A strand, an acidic helix and the loop between them form most of the surface that this 77-residue minibinder covers on its target, a BLUF domain-containing protein from Erythrobacteraceae.

Target: MPISRLLYTSSARLEPGPQTIDKQLCRLAGEAALLNEEAGITGVLVYVEEQFIQVLEGESAVVEEVFERICCDFRHAQIKLIDLIPVRQRMFARWHMARLCEGADPESMLDDDLKNIRYLLGVNARAAVERMYETLISYEDIDS

Starting binder: MKKKKRRYIELEFVGNGNRKLDYFILEIGSEDALESLEEIVKKFRKKVPKKKIDPEYVEARERILRRVYERLRELLR

Co-folded model of the target and the binder:
């Protein structure tokens, strides 16, 4: 079965209104997680500096279809498909979408780690994905 | 009278590893039915780097572009 890993970034266009930014992100991630589990999609969603950074792993056709829905979801603006490659093994196999959100653990280095991921994304996308995995493992007990 | 603002999707294709030479920007209009899929695909193909790249890379991006166009058209109906 051909497995692909897709990496994209976008500007977050969240609704002004009574819900906090955190609640809107939880809803967005929750919607993705359910669909991802049914479709066999794994990965991680990062929110930092009003940007989404997301890795999607799964069967190539399914990954593309999910990304195509994201492209037409106007909560995302200025969508940038950074990488789409075949892979032999999933990196994020146990998460039908992990979430790393700026502000989720203010007493830790999380926000700094997420900002470093965003910076690294513009320099070396493959290293940024590895850093996303390392960061996720470091903060795993936060998202359980 | 108010004018309808074109609705479009800004979709950027970046080459493997964020390399500048493989960088593409595509805009797909949502309210202007005059721009055809064929014209959009031609614009994408003009921006494909002339140096040898993996055909699957190009084909996947073109497939995504076509399906995004189709989905956007469905949203306008």
């Amino acid at each position: 079965m051909p497995i692909s890993r897709l990496l994209y970034t976008s500007s977050a266009r969240l609704e002004p209104g009574p819900q906090t930014i955190d609640k809107q992100l939880c809803r967005l991630a929750g919607e993705a997680a359910l669909l991802n589990e049914e479709a066999g999609i794994t990965g991680v969603l990062v929110y930092v500096e009003e940007q989404f950074i997301q890795v999607l792993e799964g069967e190539s056709a399914v990954v593309e279809e999910v990304f195509e829905r994201i492209c037409c979801d106007f909560r995302h603006a200025q969508i940038k498909l950074i990488d789409l490659i075949p892979v032999r093994q999933r990196m994020f196999a146990r998460w039908h979408m992990a979430r790393l959100c700026e502000g989720a653990d203010p007493e830790s280095m999380l926000d700094d780690d997420l900002k470093n991921i965003r910076y690294l994304l513009g320099v070396n996308a493959r290293a940024a994905v590895e850093r996303m995995y390392e960061t996720l493992i470091s903060y795993e007990d936060i998202d359980s | 009278m108010k004018k309808k603002k074109r609705r479009y999707i800004e979709l950027e294709f970046v080459g493997n590893g964020n390399r500048k030479l493989d960088y593409f920007i595509l805009e797909i209009g949502s309210e202007d039915a005059l721009e055809s899929l064929e014209e959009i695909v031609k614009k994408f193909r003009k921006k494909v780097p002339k140096k040898k790249i993996d055909p699957e890379y190009v084909e996947a991006r073109e497939r995504i572009l076509r399906r995004v166009y189709e989905r956007l058209r469905e949203l306008l109906r």

All structures and outcomes here are computed, not measured. Each trial is compared with the working design, the best so far. Residues belong to the binder unless marked as the target's.

## Trial 1: Two charges

Problem: Keep or cut E10→H with R71→D?

Solution: Cut; predicted binding worsens. E10 makes a backbone hydrogen bond with target I79, while R71 rests against target C72. Aspartate might ease repulsion from target R69 but sacrifice that packing. The variant's placement is uncertain.

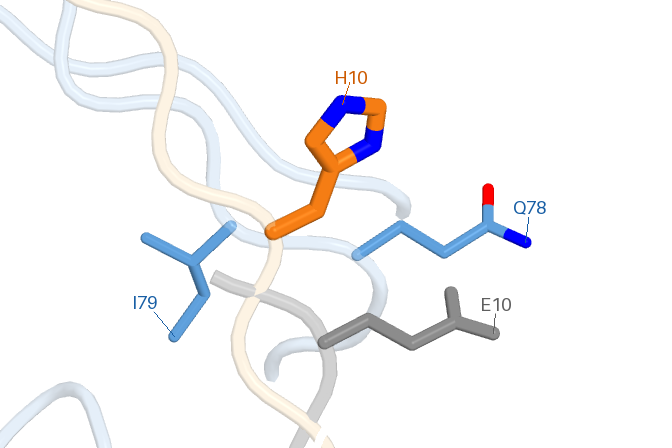
E10→H near target Q78 and I79, with the old side chain gray, the new orange and the target blue. Here and below, any dashes link polar atoms that lie close in one sampled model; some don't hold up in repeat predictions, and the text doesn't count them.

## Trial 2: Helix neighbours

Problem: Would R71→Q and L72→E compromise the modelled hold?

Solution: Yes, the model suggests a severe loss. Both original residues meet target C72, though L72 only grazes it. No reliable pose emerges, perhaps because glutamate suits this nonpolar contact poorly.

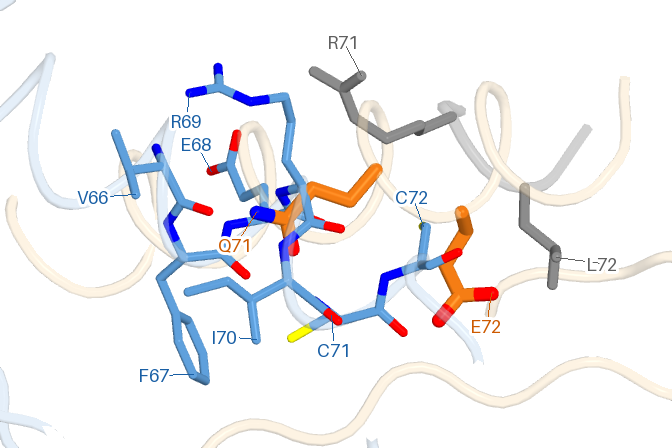
R71→Q and L72→E overlaid on the earlier pose, near target R69, C71 and C72.

## Trial 3: Aromatic rings

Problem: Do G15→F, I64→Y and R67→Y improve predicted affinity?

Solution: No, predicted affinity plummets. G15 has no steady contact, but I64 nestles against target E64 and F67, and R67 forms a salt bridge with target E68. Crowding and lost charge are plausible causes.

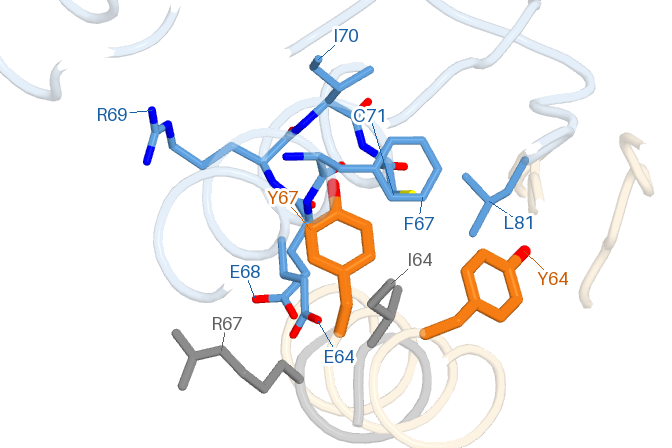
I64→Y and R67→Y overlaid on the earlier pose, near target E64, F67 and E68.

## Trial 4: The margins

Problem: How do N16→Y and A60→M change computed binding?

Solution: Computed binding erodes. N16 brushes target R126, and A60 skims target E64 and L84. Larger side chains may not fit, though their contacts are unresolved.

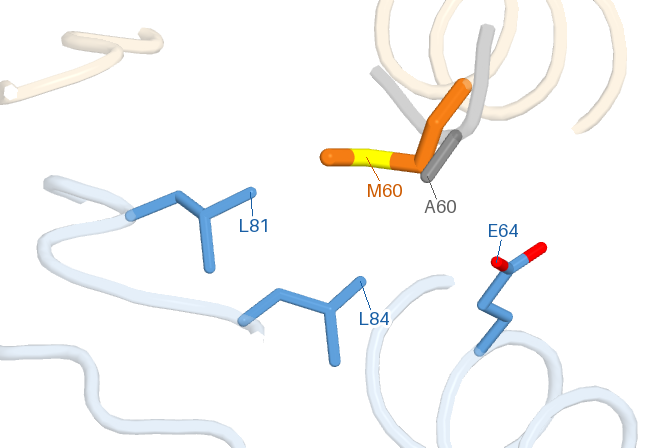
A60→M near target E64, L81 and L84.

## Trial 5: Branched side chains

Problem: Do V14→L and R67→I weaken the predicted interaction?

Solution: Yes, it is predicted to weaken greatly. Leucine may disturb the fit of V14 against target I82, and isoleucine cannot reproduce R67's salt bridge with target E68.

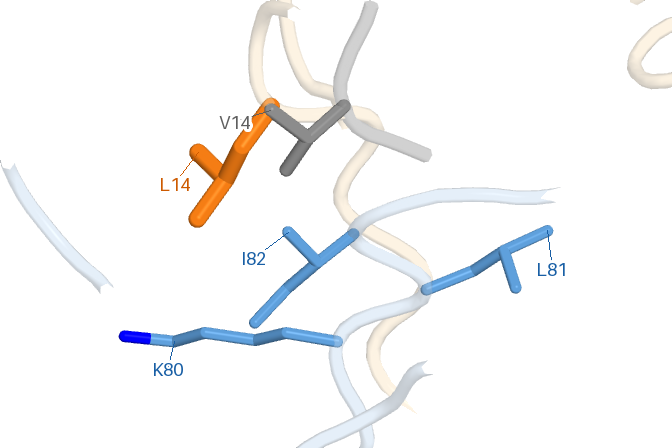
V14→L near target K80, L81 and I82.

## Trial 6: More nonpolar surface

Problem: What's the call on E10→I, E12→F and V68→M?

Solution: Cut; modelled binding is far worse. E10 and E12 pair through their backbones with target I79 and L81, while V68 sits against target E68 and C71. Added bulk could upset either fit.

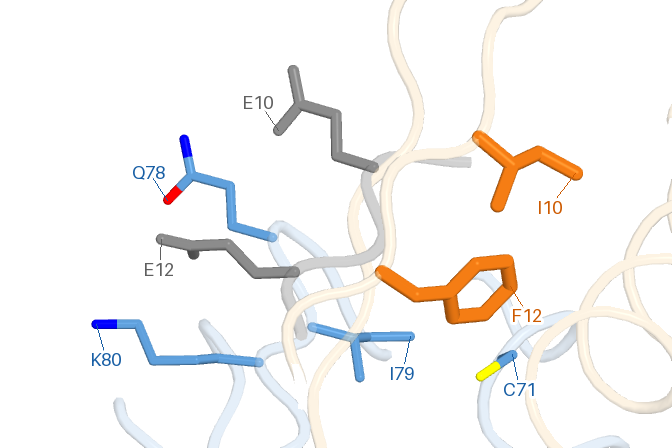
E10→I and E12→F overlaid on the earlier pose, near target Q78, I79 and K80.

## Trial 7: Paired isoleucines

Problem: Would E10→I and E12→I loosen the predicted hold?

Solution: Yes, the predicted hold loosens sharply. Isoleucine generally suits strands and could keep the backbone bonds to target I79 and L81, so those contacts don't explain the loss. These positions may prefer polar side chains.

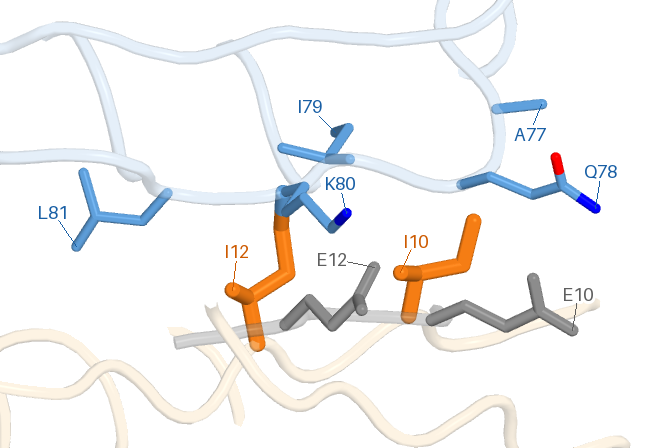
E10→I and E12→I near target Q78, I79, K80 and L81.

## Trial 8: Facing phenylalanines

Problem: Do R7→A and I64→L raise computed affinity?

Solution: No, computed affinity drops. R7 leans on target F74, and I64 on target E64 and F67. Alanine lacks arginine's reach and leucine branches differently, so either could spoil the packing.

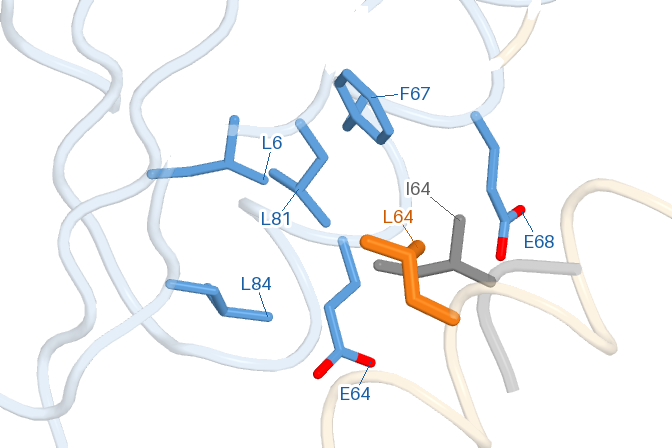
I64→L near target E64, F67 and L81.

## Trial 9: Valine and aspartate

Problem: What do Y23→V and V68→D do to predicted binding?

Solution: Predicted binding falls steeply. Y23 has no lasting target contact, but V68 lies against target E68 and C71. Aspartate there probably brings like charges together.

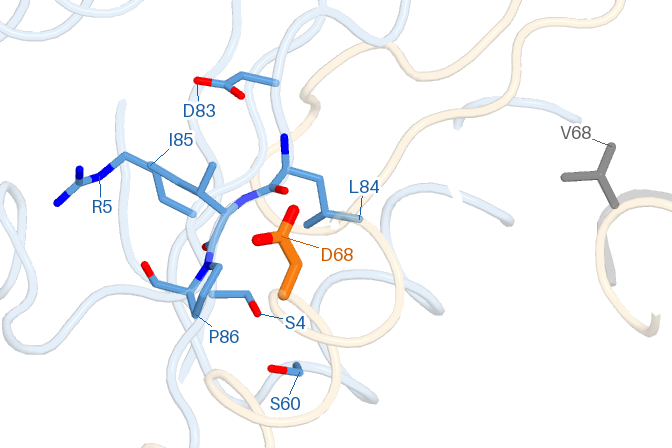
V68→D overlaid on the earlier pose, with target R5, D83 and L84.

## Trial 10: An amide and a ring

Problem: Do E10→N and L72→F weaken the modelled interaction?

Solution: No, the modelled interaction tightens, and both enter the working design. N10 keeps the backbone bond to target I79 and adds packing against target Q78. Where L72 grazed target C72, F72 meets target F74, pairing two aromatics. Either gain may outweigh I9's lost contact with target C71.

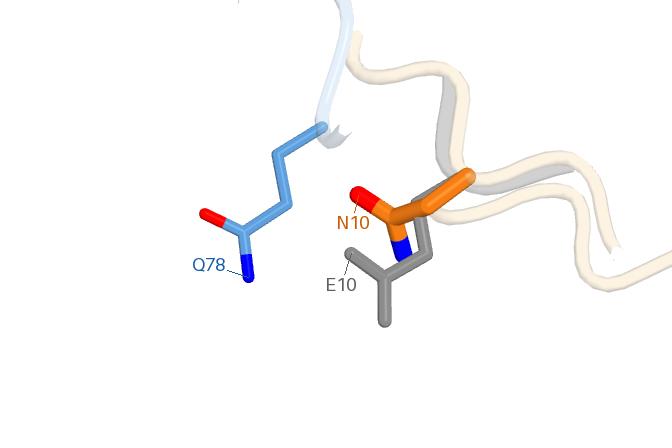
E10→N beside target Q78.

## Trial 11: Outside the interface

Problem: Keep or cut R19→E, G29→I and Y57→W?

Solution: Keep all three; predicted binding improves. None contacts the target steadily before or after, so the contacts leave this gain unexplained.

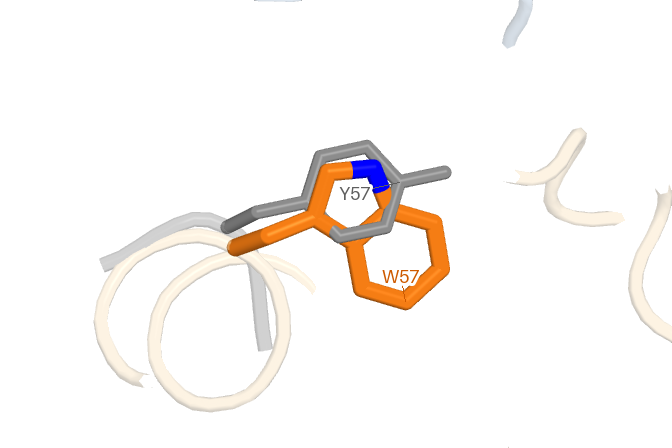
Y57→W, with no target residue close enough to draw.

## Trial 12: Two alanines

Problem: Would L11→A and V14→A compromise the computed hold?

Solution: Yes, the computed hold suffers badly. In the working design, L11 fits against target F67, C71 and I79, and V14 against target I82. Alanine probably leaves these hydrophobic surfaces poorly covered.

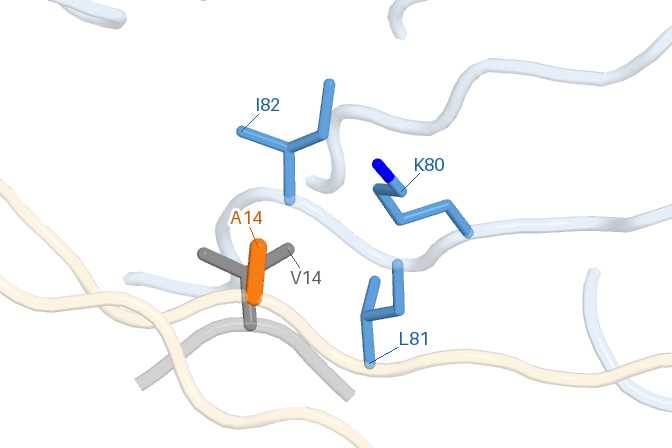
V14→A near target K80, L81 and I82.

## Trial 13: Along the helix

Problem: Do R63→T, I64→N and L75→A improve modelled affinity?

Solution: No, modelled affinity is much lower. R63 pairs with target E64, I64 contacts target E64 and F67, and L75 covers target C72. Giving up both charge and hydrophobic bulk may unseat the helix.

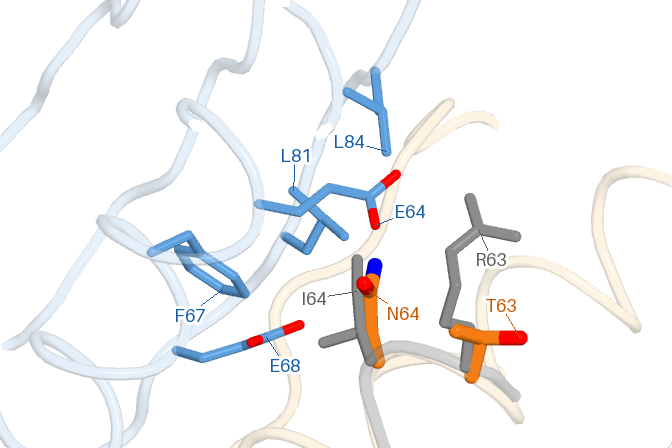
R63→T and I64→N overlaid on the earlier pose, near target E64, F67 and E68.

## Trial 14: Both strands

Problem: How do E12→T and L26→E change predicted binding?

Solution: They boost predicted binding, and both are kept. Like E12, T12 bonds to the backbone of target I79 and L81 and touches target K80. V14 gains packing against target L81, while position 26 stays off the interface. Threonine's preference for strands may help, but its effect isn't isolated.

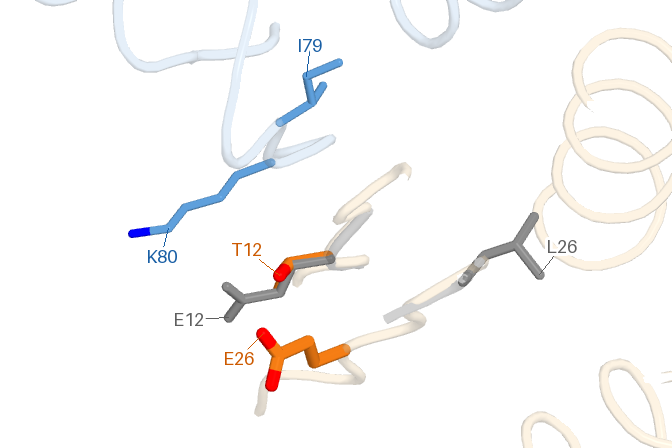
E12→T and L26→E, with target I79 and K80.

## Trial 15: Neutral replacements

Problem: Do E19→M, R63→Q and R67→W weaken the computed interaction?

Solution: Yes, the computed loss is large. E19 only brushes target V123 and N124, but R63 forms a salt bridge with target E64, and R67 with target E64 and E68. Losing these is the likelier cause.

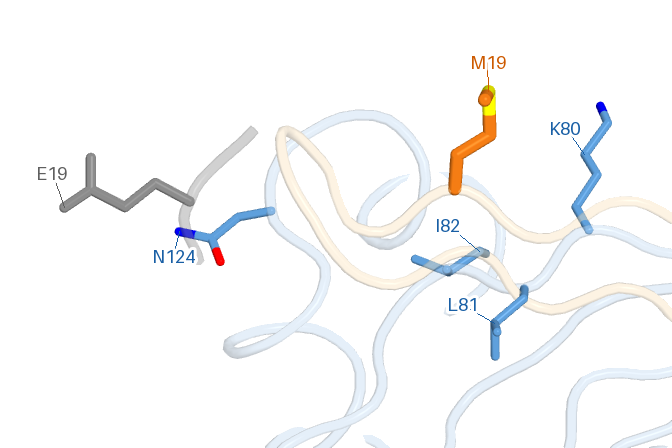
E19→M overlaid on the earlier pose, with target I82 and N124.

## Trial 16: Arginine and aspartate

Problem: What's the verdict on Y8→R with R67→D?

Solution: Cut; predicted binding is far worse. Y8 makes only glancing contact with target R13 and F74. Aspartate at 67 probably turns attraction to target E64 and E68 into repulsion.

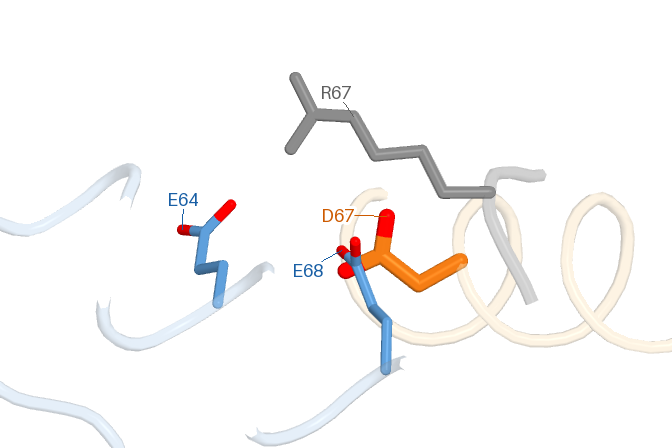
R67→D overlaid on the earlier pose, near target E64 and E68.

## Trial 17: Longer and shorter

Problem: Would G17→K and E39→D loosen the modelled hold?

Solution: No, the modelled hold tightens, and both carry forward. G17 skims target D83 and R126, whereas K17 has no steady contact, nor does either residue at 39. The benefit may be indirect: N16 gains a hydrogen bond to the backbone of target I82, and E19 settles against target R126.

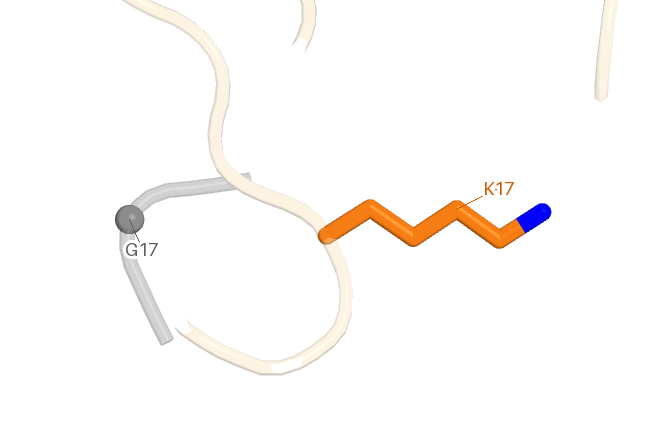
G17→K with the binders superimposed and no target residue close enough to draw.

## Trial 18: Prolines and a charge

Problem: Do F24→P, D54→P and E70→R improve predicted affinity?

Solution: No, predicted affinity drops. None of these positions contacts the target steadily in either design. R71 gains a salt bridge with target E68, but V14 loses its packing against target L81 and I82, and N16 its hydrogen bond. Proline at strand position 24 may distort the sheet.

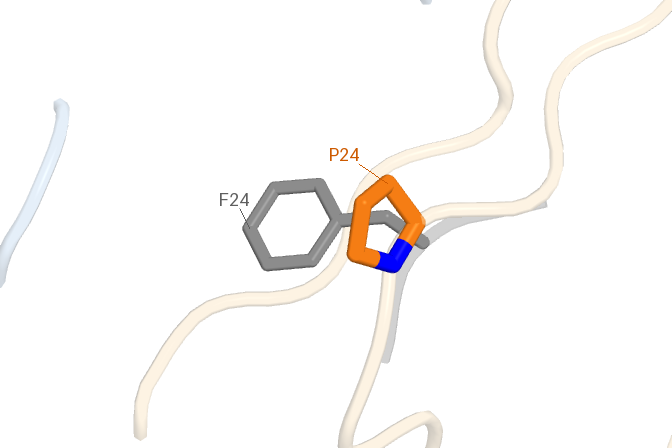
F24→P, with no target residue close enough to draw.

## What this target wants

The best design comes from trial 17 and is predicted to bind far better than the start. It carries E10→N, E12→T, G17→K, R19→E, L26→E, G29→I, E39→D, Y57→W and L72→F.

Final binder: MKKKKRRYINLTFVGNKNEKLDYFIEEIISEDALESLEDIVKKFRKKVPKKKIDPEWVEARERILRRVYERFRELLR

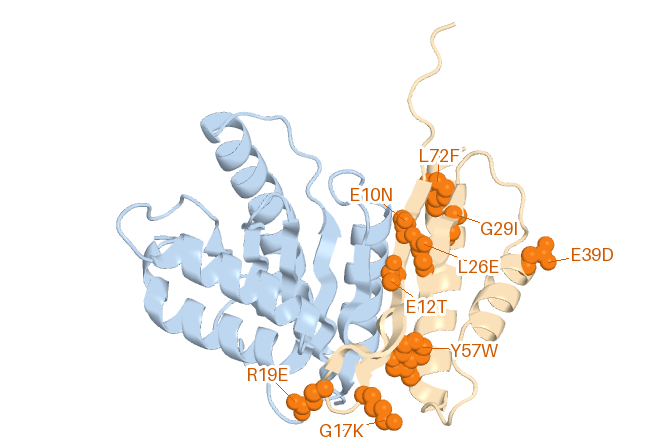
The final complex, with the target pale blue, the binder pale orange and substituted side chains as orange spheres.

Substitutions always come in groups here, and the rejected variants, except in trial 18, cannot be placed reliably, so individual preferences are inferences.

The predictions favor a strand that pairs with the backbone of target I79 and L81, with polar N10 and T12 alongside hydrophobic L11 and V14. On the helix, they favor positive R63 and R67 facing target E64 and E68, compact hydrophobic I64 and V68, aromatic F72 against target F74, and L75 against target C72. They disfavor removing those positive charges, shrinking the hydrophobic side chains, putting bulky nonpolar residues at 10 and 12, or placing acids at 67, 68, 71 or 72.